The target is the molybdopterin synthase sulfur carrier subunit from an unclassified member of the Nitrososphaerota.

Target sequence: MTLKVRTFAILREIVGKGQMTLELPRQNEGTTVADLRRRILELYPEIPARKIPFGIAVNAKIVDDKSIINDFDEIALLPPISGG

Starting binder: DSGFDAEEIIEALERTLRERFGFSDEFTEEIRRAVSPLVEEVLERGEEEALFFNSDYAALVRRKGDTLSIDIATEDKAYRLRFLSEAARRALLQ

All structures and binding effects described here come from computation, not from measurement.

## Candidate 1: E49→K

The starting binder is the first parent, the design on which edits are made. Its E49, on strand 1, only grazes target I62, and E49→K reverses its charge. Predicted affinity falls, so the edit is dropped. The lysine does pack against I62, which suggests that the change of charge costs more than the added contact returns.

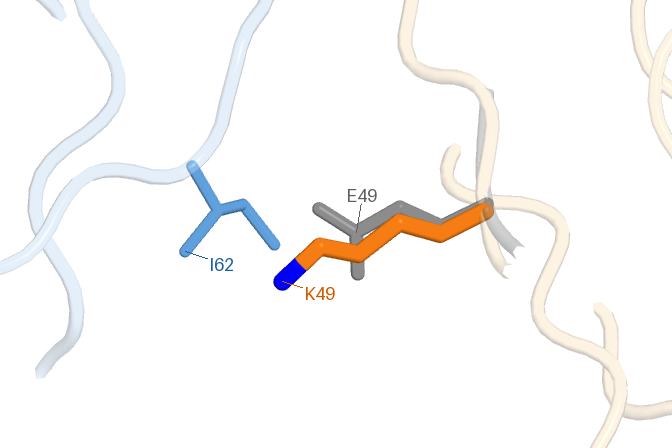
E49→K beside target I62, with the old side chain in gray, the new one in orange and the target residue in blue. Each close-up shows one of several predicted models, with close polar atoms joined by dashes; a bond that most other predictions lack is treated as absent in the text.

## Candidate 2: S55→N + D71→Q + E75→P

In the parent, loop residue S55 brushes target R6 and F8, and D71 on strand 3 rests on target I81. Binder E75, in another loop, lies against target R12 and makes a backbone-to-backbone hydrogen bond with target A9. The triple edit underperforms in silico and is set aside. Q71 and P75 keep the old contacts, and N55 adds a hydrogen bond to R6, so the contacts do not explain the loss.

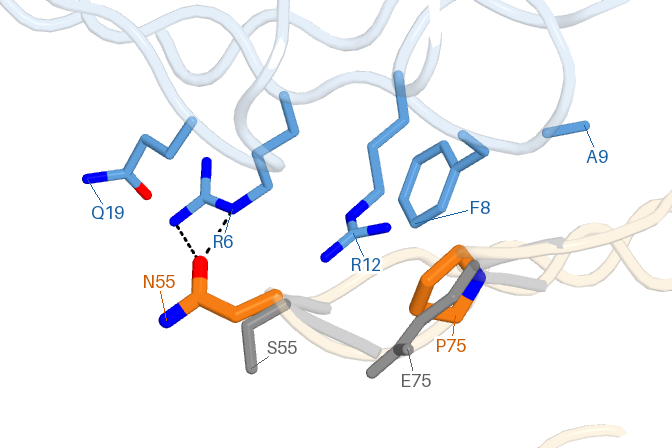
E75→P and S55→N, with target R6, F8, A9, R12 and Q19.

## Candidate 3: S69→T

S69→T adds a methyl group to a strand 3 residue that has no lasting contact with the target. Predicted binding is essentially unchanged, and the parent stays. Threonine generally suits strands, but here it engages the target no more than serine does.

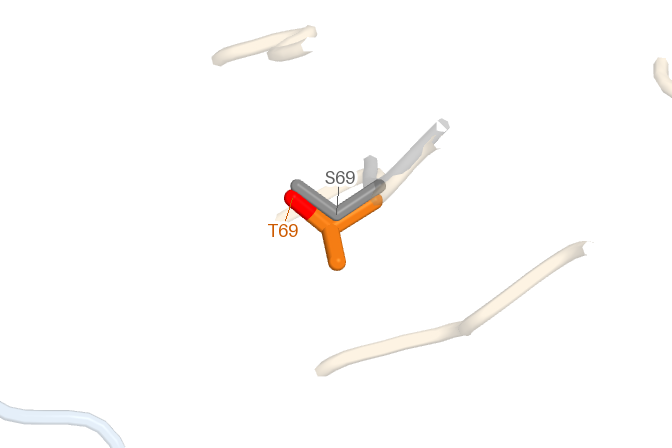
S69→T, with no target residue near enough to draw.

## Candidate 4: T67→V

Binder T67, also on strand 3, likewise lacks a steady partner on the target. T67→V trades its hydroxyl for a methyl while keeping the branched shape. By the model, this candidate is about as likely to bind as the parent, which is retained. Valine also stays out of the interface, probably the reason its chemistry matters so little.

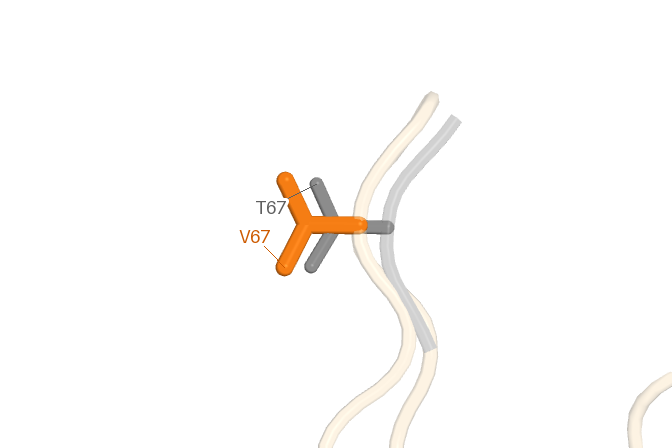
T67→V, with no target residue within drawing range.

## Candidate 5: E49→M

E49→M puts a flexible, uncharged side chain where the binder's glutamate skims target I62. Predicted binding is weaker, and E49 stays. Methionine packs on I62 as lysine did. Since both replacements add contact and both lose ground, the glutamate's negative charge may be useful, although no specific charged partner is evident.

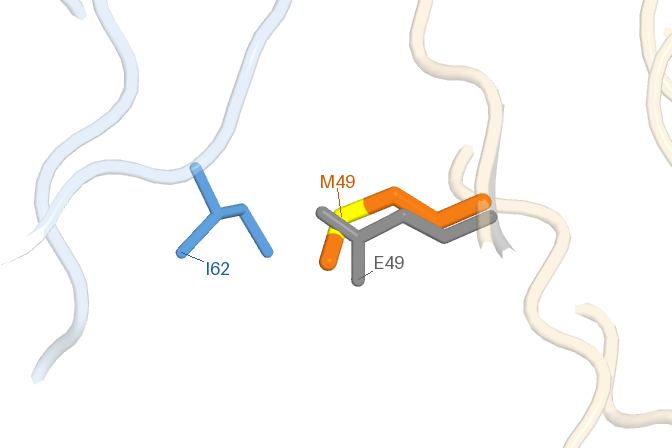
E49→M next to target I62.

## Candidate 6: F53→L + S55→K + L60→V

Binder F53, on strand 1, has the parent's broadest footprint, covering target R6, A57, E74, I75 and A76. S55 lightly touches target R6 and F8, and L60 on strand 2 leans on target I62. With all three replaced, predicted affinity falls and the parent is kept.

L53 now meets target F8, A60 and A76, while K55 and V60 keep their predecessors' contacts and binder L51 picks up target K61. The smaller footprint at position 53 is a plausible cause, but this candidate alone cannot separate the edits.

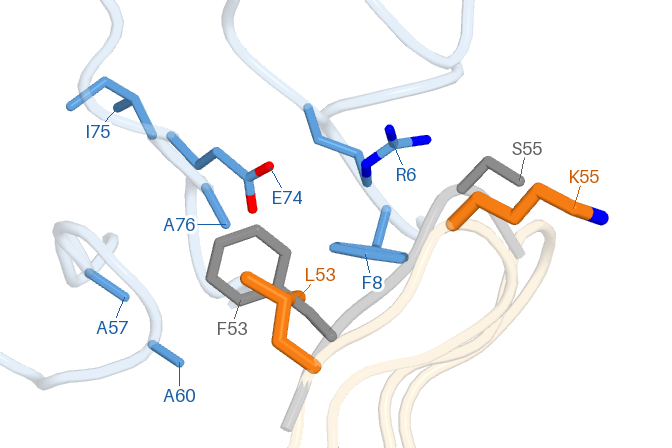
F53→L and S55→K among target R6, F8, A57, A60, E74, I75 and A76.

## Candidate 7: F53→L

F53→L now appears alone, removing the ring that spans target R6, A57 and E74 through A76. The candidate underperforms the parent in silico and is discarded. Leucine reaches only target A60 and A76. This edit is therefore enough to cause a loss, and hydrophobicity alone seems insufficient: the patch appears to suit a broad, flat aromatic face.

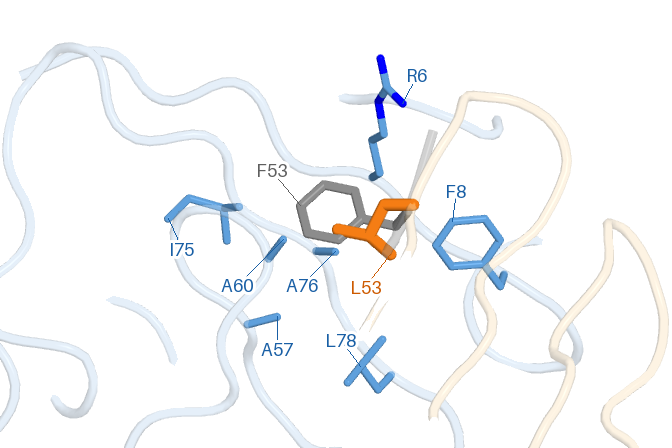
F53→L with target R6, F8, A57, A60, I75, A76 and L78.

## Candidate 8: S55→M

S55→M lengthens the loop serine that just reaches target R6 and F8. Predicted affinity holds level, so the serine remains. Methionine lies against target R6 and Q19. Both are polar and flexible, and packing on them may return too little to pay for holding a long side chain still.

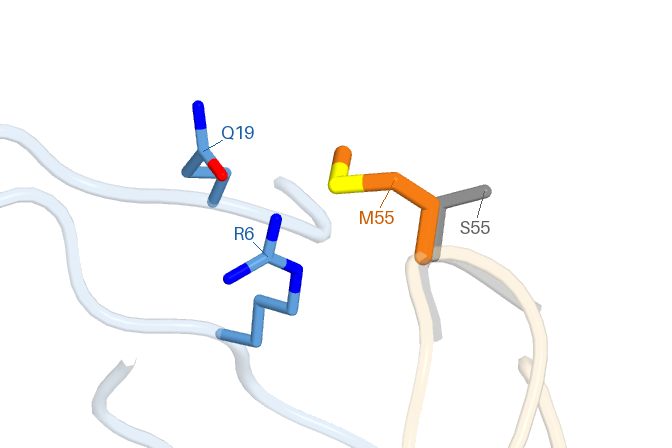
S55→M alongside target R6 and Q19.

## Candidate 9: A78→V

On strand 4, binder A78 sits against target I81, and A78→V gives it a branched side chain. The model finds little difference in binding, and the edit is not carried forward. Valine contacts target P79 instead. Elsewhere, binder L60 reaches target I81 and binder S55 gains a backbone hydrogen bond to target R12, so the interface may simply be exchanging contacts of similar worth.

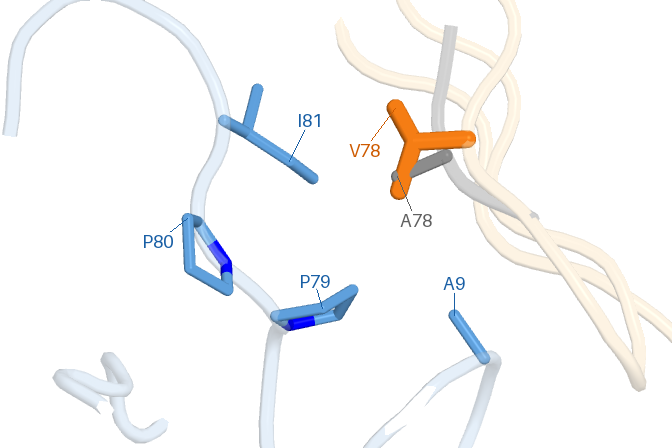
A78→V near target A9, P79, P80 and I81.

## Candidate 10: D71→F + A73→N + D76→Y

Two of these edits fall on strand 3, where D71 touches target I81 and A73 nestles against target F8 and P79. The third replaces loop residue D76, which grazes target A9. Predicted binding is far weaker, and the parent stands.

The model cannot place this binder on the target with confidence, so there are no reliable new contacts to read. Enlarging three nearby side chains may crowd the interface, but two negative charges also disappear, and no single edit can be blamed.

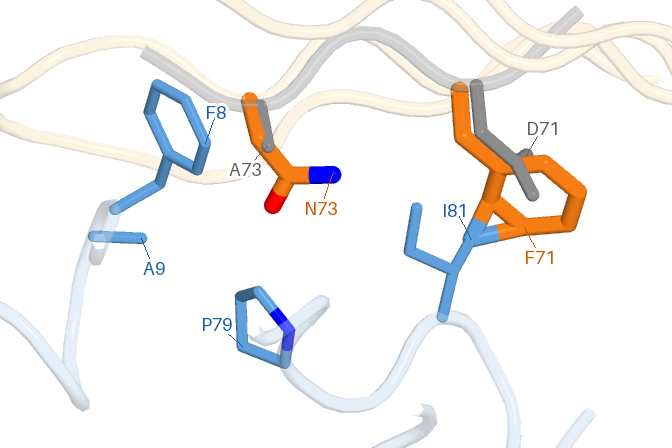
A73→N and D71→F, with target F8, A9, P79 and I81.

## Candidate 11: E49→G + L51→F + A73→F

On strand 1, E49 brushes target I62 and L51 packs against target A60 and L78, while A73 on strand 3 meets target F8 and P79. The edits remove the first side chain and make the other two aromatic. By the model, the result is much less likely to bind, and it is dropped.

G49 has no steady contact, F51 adds target A57 and A76, and F73 adds target L78 and I81. Touching more residues need not mean fitting better. The rings may hold the surfaces apart, or glycine may loosen its strand.

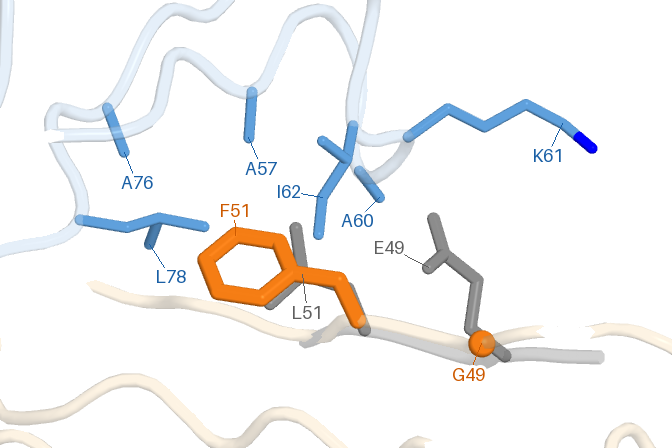
L51→F and E49→G, with target A57, A60, K61, I62, A76 and L78.

## Candidate 12: Y57→F + E75→Q + K77→G

All three positions lie in binder loops. Y57 skims target F8, K77 skims target A9, and E75 rests on target R12 while its backbone bonds to that of A9. Predicted affinity rises, and this candidate becomes the parent.

F57 and G77 remain marginal contacts. Q75 still lies against R12 but loses the backbone bond, and binder L51 gains target K61. These small shifts do not clearly explain the gain. Glycine may let its loop turn more easily, but the credit belongs to the edits as a set.

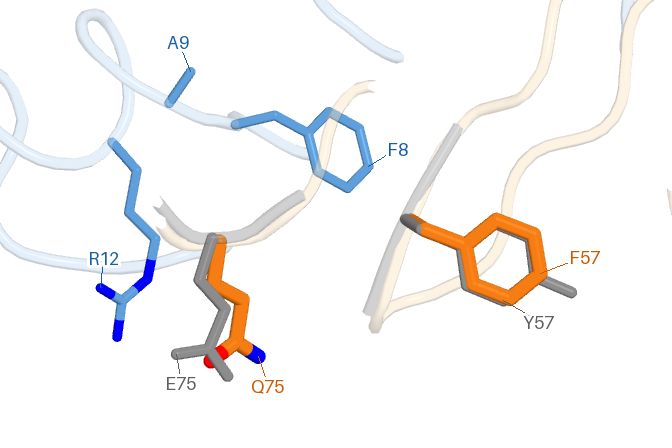
E75→Q and Y57→F beside target F8, A9 and R12.

## Candidate 13: S55→W

In the new parent, S55 still makes only glancing contact with target R6 and F8. S55→W installs the largest side chain there. Predicted affinity falls sharply, and serine is kept. Tryptophan packs on target R6 and Q19, the same partners that methionine reached harmlessly in the earlier parent. The difference is probably shape, since methionine can bend to fit where a rigid double ring cannot.

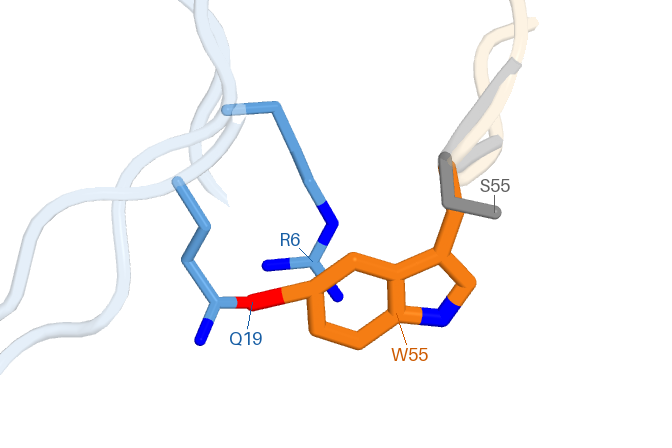
S55→W with target R6 and Q19.

## Candidate 14: F57→I

F57→I swaps the loop ring that grazes target F8 for a branched aliphatic group. The candidate performs on a par with the parent in silico, so F57 stays. Isoleucine touches F8 just as lightly, suggesting that the interface does not depend on a ring at this position.

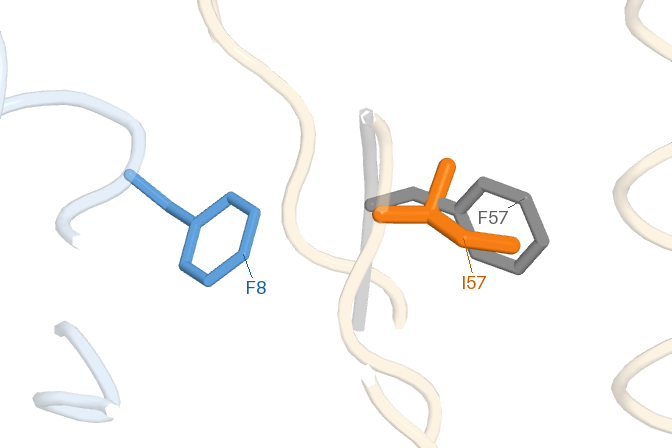
F57→I next to target F8.

## Candidate 15: R80→W

Binder R80, on strand 4, touches target I81 only lightly in this parent. R80→W replaces its positive charge with aromatic bulk. Weaker predicted binding follows, and the edit is rejected. Tryptophan gains no firmer hold on I81, which loses its packing with binder A78 and meets binder L60 instead. That rearrangement or the missing charge could account for the loss.

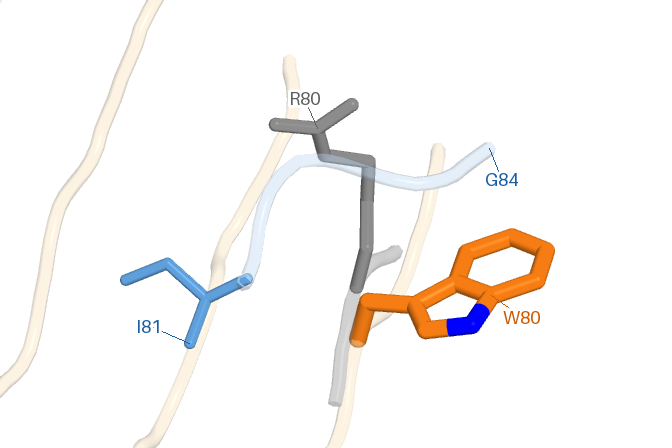
R80→W near target I81 and G84.

## Candidate 16: A73→V

A73→V adds two methyl groups to the strand 3 alanine that sits against target F8 and P79. This candidate underperforms by a wide margin in silico, and alanine remains. Valine keeps both partners and adds target I81, which again trades binder A78 for binder L60.

So large an effect from so modest an edit suggests a tight space. Candidates 10 and 11 also enlarged this residue and fared badly, which fits that reading, though only this candidate isolates the position.

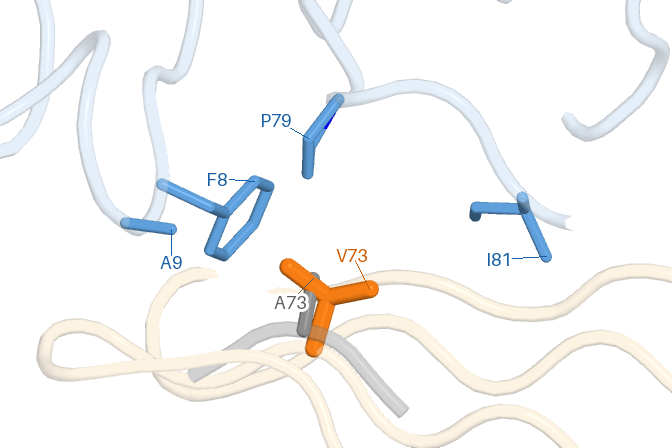
A73→V among target F8, A9, P79 and I81.

## Candidate 17: F53→W

F53→W enlarges the strand 1 ring that covers target R6, A57, E74, I75 and A76. Predicted binding is stronger, and the candidate takes over as parent. Tryptophan keeps all of those partners and extends to target F8, N59 and A60.

Single edits now put leucine below phenylalanine and tryptophan above it. The likely reason is that this patch, built largely from target strands, is wide enough for a larger flat ring to bury more surface without disturbing its neighbours.

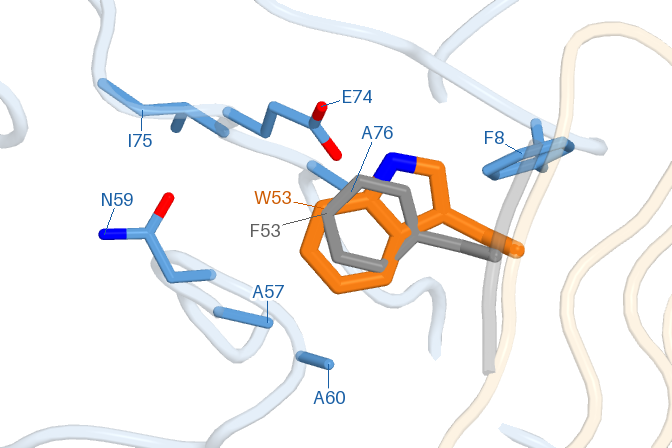
F53→W with target F8, A57, N59, A60, E74, I75 and A76.

## Candidate 18: A78→H

A78→H places a polar ring where the strand 4 alanine rests on target I81. The model rates binding as far less likely, and the parent is unchanged. Histidine leaves I81 for target P79, as valine did, but without valine's accompanying gains elsewhere. The site seems to tolerate a small hydrophobic group, whereas histidine may be too large or too polar.

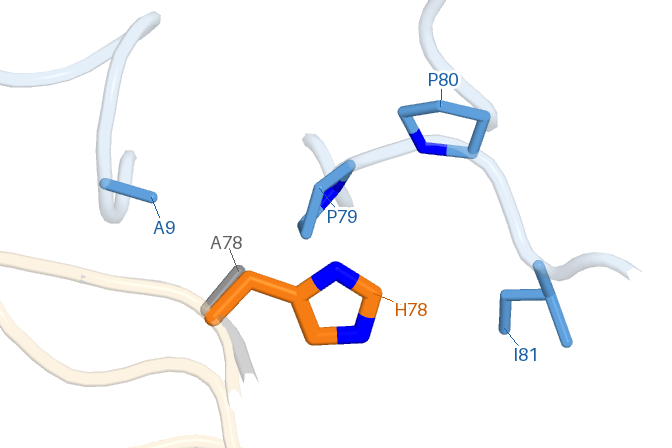
A78→H near target A9, P79, P80 and I81.

## The final design

The best design is candidate 17, which carries F53→W + Y57→F + E75→Q + K77→G. It far outperforms the starting binder in silico, and its interface is predicted with confidence.

Final binder: DSGFDAEEIIEALERTLRERFGFSDEFTEEIRRAVSPLVEEVLERGEEEALFWNSDFAALVRRKGDTLSIDIATQDGAYRLRFLSEAARRALLQ

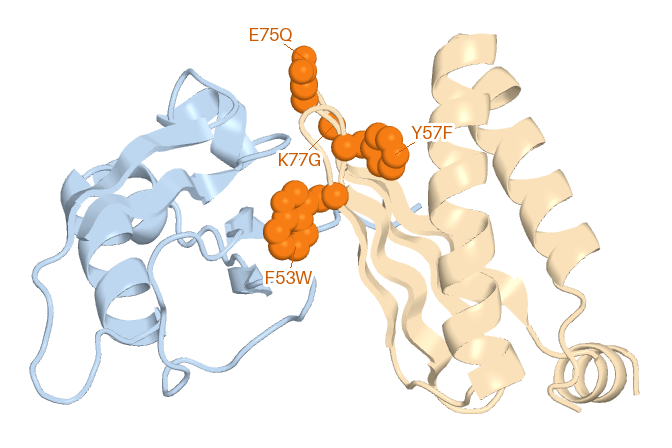
The whole final complex, with the target in pale blue, the binder in pale orange and the side chains that differ from the start as orange spheres.

## What this target wants

The predictions favor a large aromatic residue at binder position 53, with tryptophan the best tried, spread over target R6, F8, A57, N59, A60 and E74 through A76. Hydrophobic binder residues support it: L51 on target A60 and L78, A58 on target F8, and L60 on target I62.

Near target P79 and I81, the model prefers small side chains: alanine at binder position 73, and alanine or valine at 78. Binder D71 and R80 also lie against I81, and arginine does better than tryptophan at 80. In the intervening loop, binder T74 bonds backbone to backbone with target A9, and Q75 rests on target R12. F57, Q75 and G77 are favored as a group, though isoleucine serves about as well at 57.

The predictions argue against enlarging binder A73, shrinking position 53 to leucine, placing histidine at 78 or tryptophan at 55, and replacing E49 with lysine or methionine. Extra contact alone is a poor guide here: among the single edits, added bulk improves predicted binding only at position 53.